# Reshaping a minibinder for a thioesterase domain-containing protein

The target is a thioesterase domain-containing protein from unclassified Candidatus Tectomicrobia.

Target sequence: MLERWKGNFNGLVGLQFVDGGEGFAKIRLPVRPEVLQPWGTVHGGAVATLLDVTGGVGAHLSYPRGTRLVTVEMKINYIAPQGEGALLAESEMLHRGRRTTVWKVQAVDEAEGRLRAVATMTYMVIAGEPEGFPG

Starting binder sequence: GEEELRRMLIELMREFKRLVMRAEAIAASADSVDEEEYEEKLEELEDDIFDLLRKFNRLRKEIKKRGYEELLKVLDEGLEEFLAFFREVLYNN

Co-folded model of the target and the binder:
């Protein structure tokens, strides 16, 4: 997982891991020309990738070792554009089930903390033994 | 109490040091093991790094809940060192 950001889409977008634990993760997306729309704001797809990975890392940290998760649903509300600096995303677990987990993820402008996007994410367990977590 | 949480932090810092040594050993073995074996070692290291991150954050949450501000500062210093190592492994590995 750690080396797999090098040379893959997460690395191509430029995601930077900040922190994480059971029930949360924080990931940073620096604004770079490669992630901009022609008119100078971060592409909605790059924002979506940031939100998806931030929820996904939090979910991975909230399930037993060896658990495999895939995204099944994301609903994104784009609140305001980002043209410079960086986005900081933070995820919060809303539900941890046997086969599914639901997350809230927010992205803010790193410098001032103003909300840029918010998402609800659903991930599904596709492999591993999800034993011993609270019902 | 605070003494028990301090002992837990010391143990996490010992575990961190062992992970650093393992990372160096894996890097040194890159030319002497086949690709599949090397990838398995890296995956196990990654899993253990995430396990330790969970432990740090669980302990941080408990220390904050109890209001042990000086111990929280010590933990945050150790966690920052660990996160720097984590990011190095993530980006440069």

All structures and changes in binding described here are computational predictions, unconfirmed by experiment.

## Helix 2 and the target's loops

The first design combines E43->S, D51->Y and L83->A. Binder E43 only grazes target R4 and R68, D51 forms a salt bridge with target R65, and L83 rests against target D19. Predicted affinity falls, and the binder cannot be placed reliably. Losing a charge pair or some packing could be responsible. The starting sequence remains the working design.

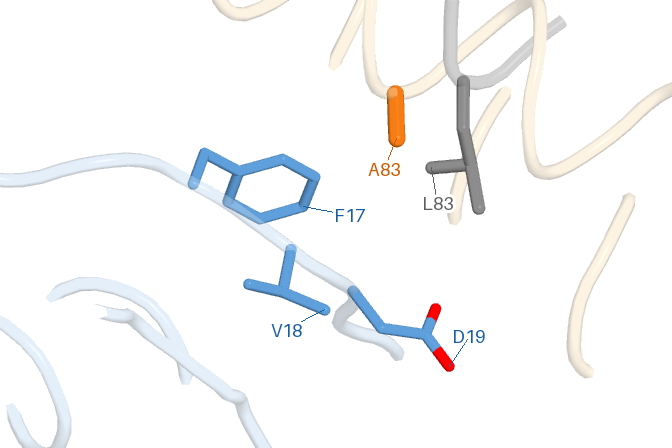
L83->A near target F17, V18 and D19, with the old side chain gray, the new one orange and target residues blue. Dashes in these pictures mark polar contacts in a single prediction; a bond that most other predictions lack is treated as absent in the text.

Next comes E46->L, in helix 2. The glutamate lies against target M1 and L2 and hydrogen-bonds to their backbone. This mutation is predicted to strengthen binding and joins the working design. Leucine keeps only the M1 contact, and binder R54 loses its hydrogen bond to target H60. The contacts do not explain the gain, though leucine may be easier to shield from water than a charged glutamate.

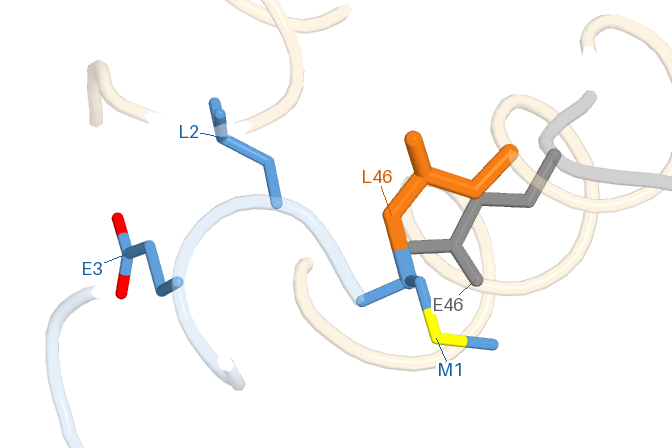
E46->L beside target M1, L2 and E3.

## Along the target strand around F17

R87->F replaces a helix 3 arginine that hydrogen-bonds to the backbone of target F17 and V18. The mutation is expected to hurt, and R87 stays. No dependable bound structure emerges. Phenylalanine's side chain cannot make those bonds, and its rigid ring may fit poorly against the strand.

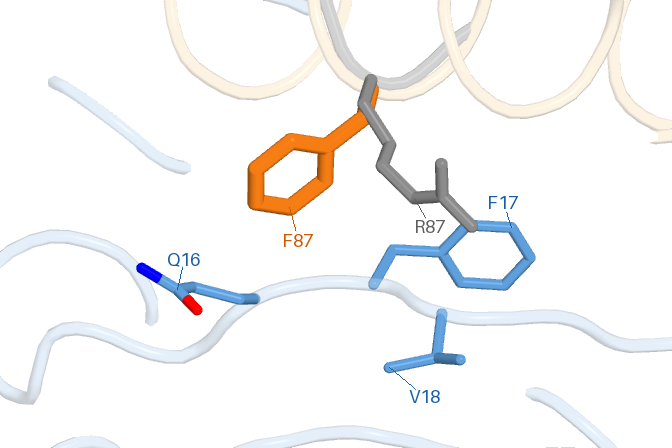
R87->F, overlaid on the earlier design's pose, with target Q16, F17 and V18.

Another design makes E39->A, D48->N, F86->Y and E88->I. Binder D48 pairs with target R65 and F86 leans on target F17, while E39 and E88 have no consistent partner. Predicted affinity is far lower, and the mutations are dropped. The binding mode is uncertain. Neutralizing D48 and adding a hydroxyl at a hydrophobic contact are both plausible causes.

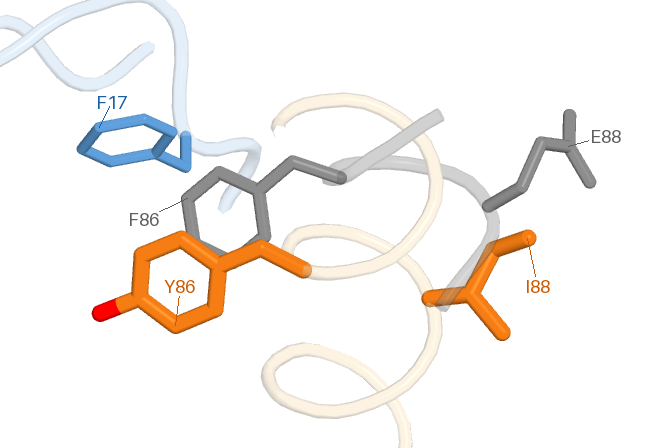
F86->Y and E88->I, shown with target F17.

E43->D, N57->H and L83->I come together. In the working design, E43 forms a salt bridge with target R4, and L83 touches target D19. Binder N57 hydrogen-bonds to the backbone of target G20 and sits against G21 and F24. The modelled interface improves, and all three mutations are kept.

H57 preserves the asparagine's contacts and adds a hydrogen bond to target D19. I83 reaches target F17 as well as D19, while D43 now lies against target M1. The extra polar bond and fuller cover of F17 may both contribute, but their effects cannot be separated.

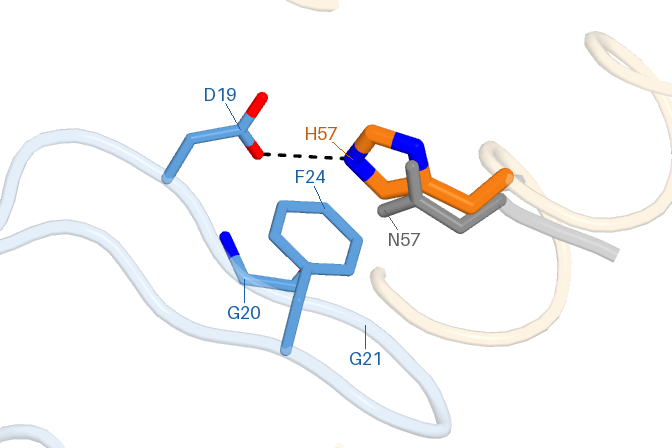
N57->H among target D19, G20, G21 and F24.

R87->K keeps the positive charge of a binder residue that now hydrogen-bonds only to the backbone of target F17. Predicted affinity is lower, so arginine remains. Lysine hardly reaches the strand, and a backbone hydrogen bond between binder L90 and target K6 disappears. Charge alone is apparently not what this position supplies.

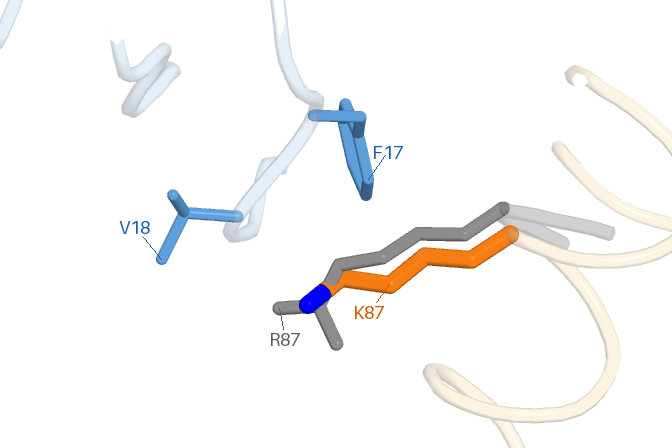
R87->K next to target F17 and V18.

The next design carries E39->R, D43->S and R87->G. Binder E39 now pairs with target R4, D43 touches target M1, and R87 bonds to target F17. The modelled interface deteriorates sharply, leaving no trustworthy pose, and the design is set aside. Arginine at 39 could repel target R4, and a flexible glycine could loosen helix 3.

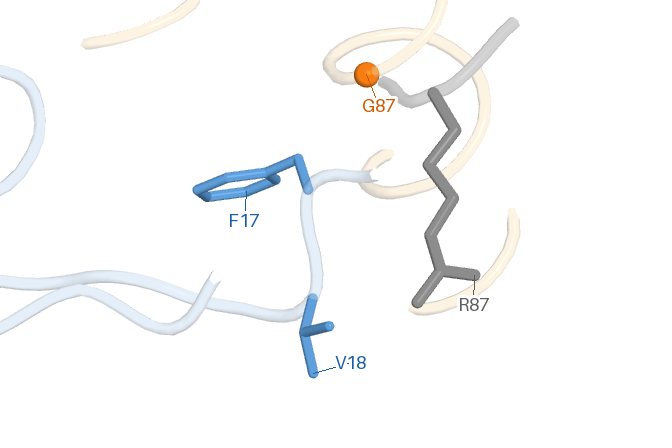
R87->G with target F17 and V18.

## Around target R4 and W5

L46->F, Y91->W and N93->Q change helix 2 and the binder's C-terminal end. L46 now contacts target E3 and R4, and N93 brushes R4. Binder Y91 lies against target W5, L15 and Q16 and hydrogen-bonds to the backbone from L15 to F17. Predicted affinity is about the same, and the working design stands.

F46 keeps leucine's partners, W91 shifts to target K6, and Q93 makes no lasting contact. The contacts do not explain why giving up the tyrosine's bonds costs so little.

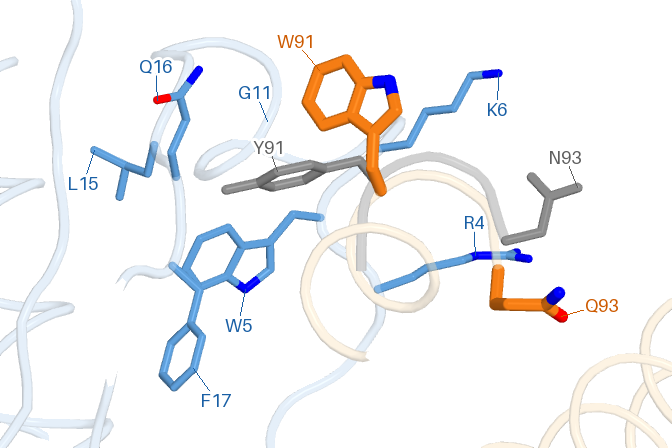
Y91->W and N93->Q, with target residues including W5, K6 and Q16.

L42->F, L46->K and R87->V follow. Both binder leucines touch target R4, L46 also meets target E3, and R87 bonds to target F17. The combination is predicted to weaken binding greatly and is discarded. With no reliable complex, the reasons are guesses: lysine brings positive charge near target R4, and the branched valine may suit its helical site poorly.

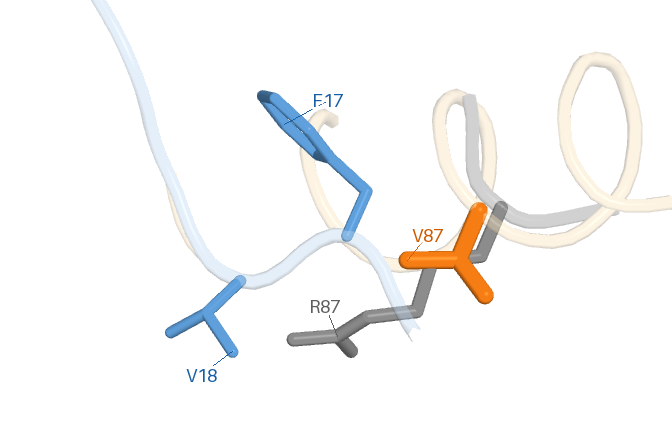
R87->V, superimposed on the earlier design's pose, beside target F17 and V18.

Another design combines L42->I, E77->P, F86->V and Y91->E. Binder L42 rests on target R4, F86 rests on target F17, and E77 has no regular partner. Y91 contacts target W5 and the stretch from L15 to F17. Predicted affinity rises markedly, making this the working design.

I42 and V86 keep their predecessors' partners, and P77 stays off the target. E91 still touches target W5 and Q16 and bonds to the F17 backbone. Elsewhere, binder D43 gains a salt bridge with target R4, and F50 reaches target F17. Smaller side chains, or a proline bending helix 3, may let the binder settle differently, but no single mutation can take the credit.

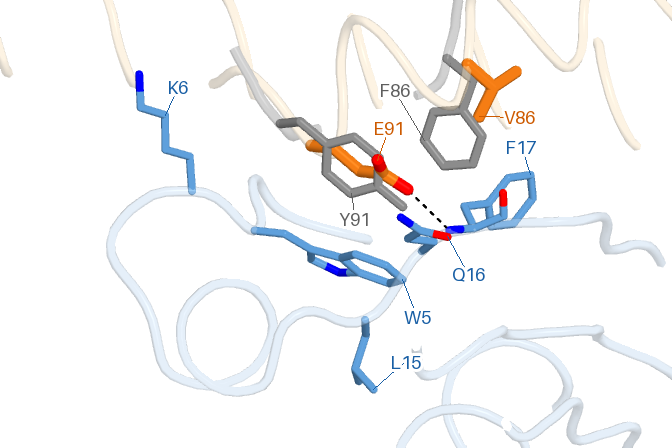
Y91->E and F86->V, with target residues including W5, Q16 and F17.

L90->F, E91->D and N92->V alter the end of helix 3. L90 sits against target W5 and F17 and shares a backbone hydrogen bond with W5. Binder E91 engages target W5, Q16 and F17, while N92 skims target K6. Together the mutations are expected to hurt, and none is kept.

F90 still meets both target rings but lacks the backbone bond, and D91 and V92 only brush target K6. Aspartate may be too short to stand in for glutamate, or the bulkier F90 may displace the helix end.

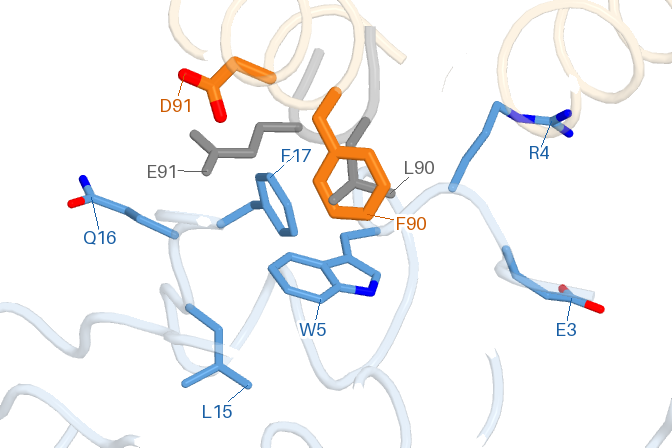
L90->F and E91->D near target W5, Q16 and F17.

## Helix 2, from target R65 to D19

The next mutations are I42->L, D47->R and F50->M. Binder I42 touches target R4, D47 forms a salt bridge with target R65, and F50 nestles among target L2, F17 and L61. Predicted affinity falls, leaving the working design unchanged. L42 still touches target R4, but R47 puts positive charge beside target R65, and M50 misses target F17. Repulsion and thinner hydrophobic packing are both likely costs.

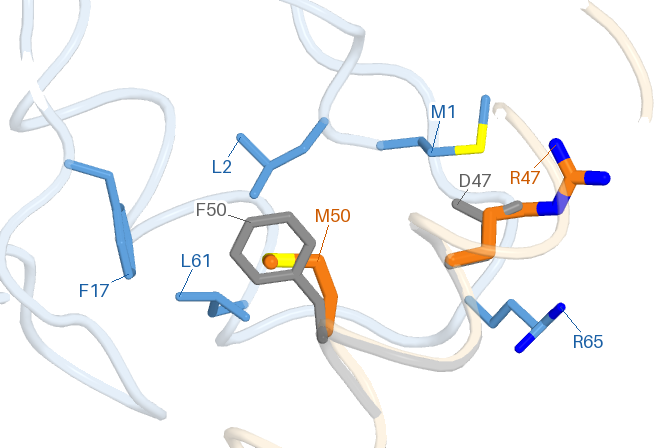
F50->M and D47->R with target M1, L2, F17, L61 and R65.

H57->R is tried alone. The histidine hydrogen-bonds to target D19 and the G20 backbone and rests on F24. The modelled interface deteriorates, so H57 stays. Arginine looks reasonable locally, forming a salt bridge with target D19 and keeping the G20 bond. However, binder L53 loses target F17, L90 loses its backbone bond to target W5, and E91 loses target Q16. Accommodating the longer side chain may shift the binder, at a cost that new contacts around target H60, L61 and R65 do not repay.

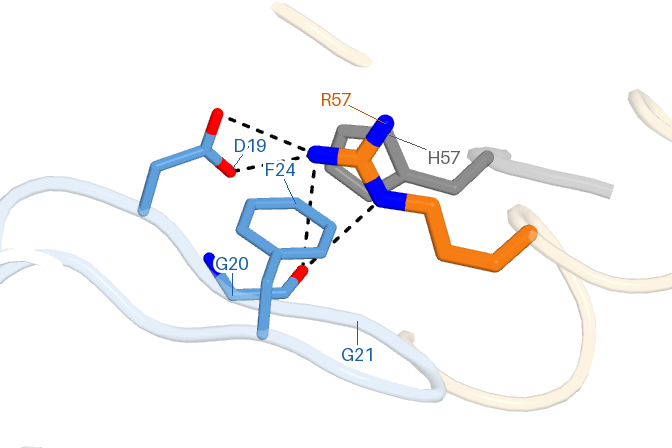
H57->R beside target D19, G20, G21 and F24.

## The acidic side of helix 2 and position 87

E39->D, D51->N and R87->M make up the next design. Binder E39 holds target R4 through packing, a salt bridge and a backbone hydrogen bond. D51 pairs with target R65, and R87 bonds to target F17. Predicted affinity drops steeply, and the design is abandoned. Its placement is unresolved, but lost charge at 51 or a poorly fitting methionine could be to blame.

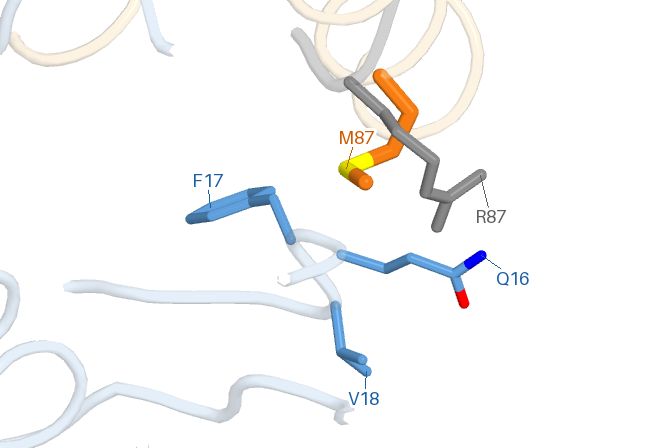
R87->M, laid over the earlier design's pose, with target Q16, F17 and V18.

A related design makes E39->D, D47->G and R87->A. Again E39 holds target R4 and R87 bonds to target F17, while D47 lies against target R65 in a salt bridge. This set is predicted to strengthen binding and is carried forward.

D39 retains the interactions with target R4, and A87 rests against target F17. G47 nearly lets go of target R65, but the backbone of binder E44 gains a hydrogen bond to it. Small side chains may allow a closer approach. Since both designs contain E39->D, their difference lies at positions 47, 51 and 87.

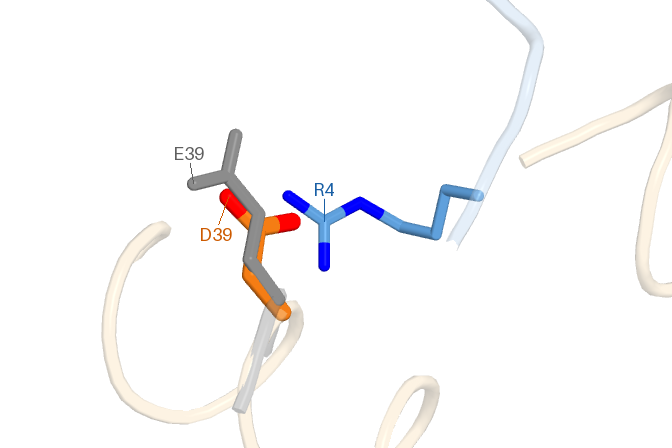
E39->D alongside target R4.

## The edges of the interface

M13->K, E40->R and F85->A change one residue in each binder helix, none in sustained contact with the target. Predicted affinity is much lower, and the mutations are rejected. The replacements also stay off the target, yet binder D43 and L46 lose target E3, and H57 loses its bond to target G20. The effect is probably indirect: hydrophobic M13 and F85 may help hold the helices in position.

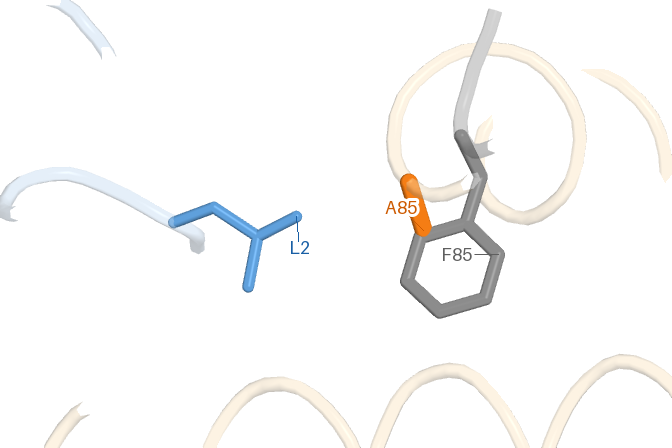
F85->A and target L2, with the old binder overlaid on the new pose.

E44->A, K55->A and E69->K come next. Binder E44 bonds to target R65 through its own backbone, while K55 and E69 have no persistent target partner. Predicted affinity is essentially unchanged, and so the working design is retained. A44 makes the same bond, which needs no particular side chain, and the other two positions remain uninvolved.

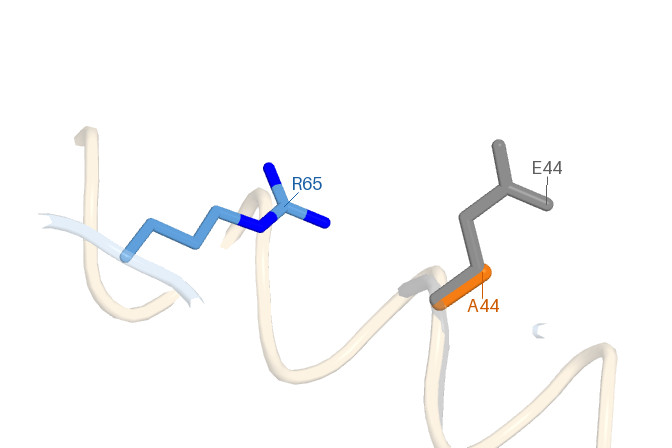
E44->A beside target R65.

## The hydrophobic patch at W5 and F17

Another design combines I42->V, L53->A, H57->Q and L90->A. Binder I42 touches target R4, L53 covers target F17 and G20, H57 engages target D19, G20 and F24, and L90 meets target W5 and F17. The mutations are expected to hurt badly and are not adopted. No convincing bound arrangement remains. Trimming several hydrophobic side chains probably leaves gaps, and replacing the histidine may add to the loss.

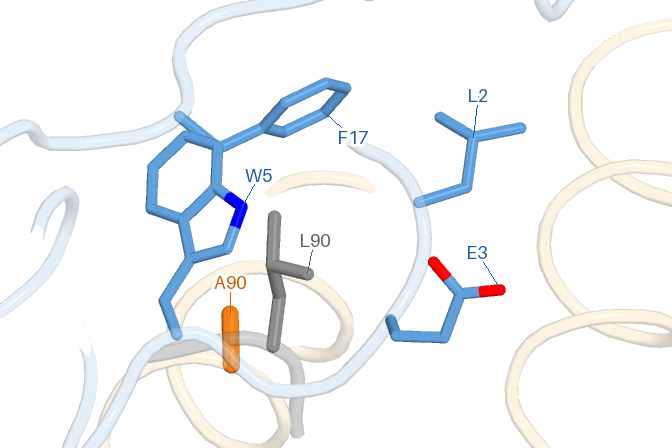
L90->A, placed on the earlier design's pose, with target L2, E3, W5 and F17.

## What this target wants from a binder

The best design carries E39->D, L42->I, E43->D, E46->L, D47->G, N57->H, E77->P, L83->I, F86->V, R87->A and Y91->E. Its predicted affinity is far higher than the starting binder's, and its interface is modelled with confidence.

Final binder sequence: GEEELRRMLIELMREFKRLVMRAEAIAASADSVDEEEYDEKIDELLGDIFDLLRKFHRLRKEIKKRGYEELLKVLDPGLEEFIAFVAEVLENN

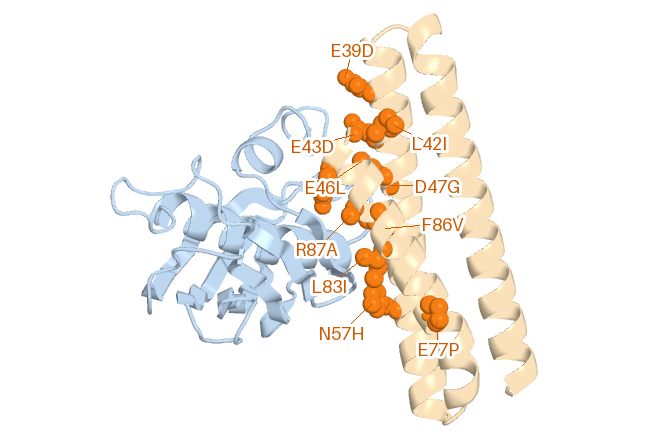
The final complex, with the target pale blue, the binder pale orange and side chains that differ from the start as orange spheres.

The predictions favor a hydrophobic cluster around target F17, built from binder F50, L53, I83, V86, A87 and L90. Size seems to matter by position, with an aromatic ring at 50, leucines at 53 and 90, and small side chains at 86 and 87. Alongside, binder I42 and L46 offer nonpolar surfaces to the target's N-terminal loop.

They also favor acids facing the target's arginines: binder D39 and D43 at R4, and D48 and D51 at R65. Histidine at binder position 57 suits target D19 and G20, and glutamate at 91 reaches the target F17 backbone.

Designs are predicted to fare worse when they put positive charge near those arginines, shrink the central leucines, place phenylalanine or lysine at 87 or arginine at 57, or remove hydrophobic residues that may support the fold. Most of these preferences come from grouped mutations, so they are less certain than the single changes at 46, 57 and 87.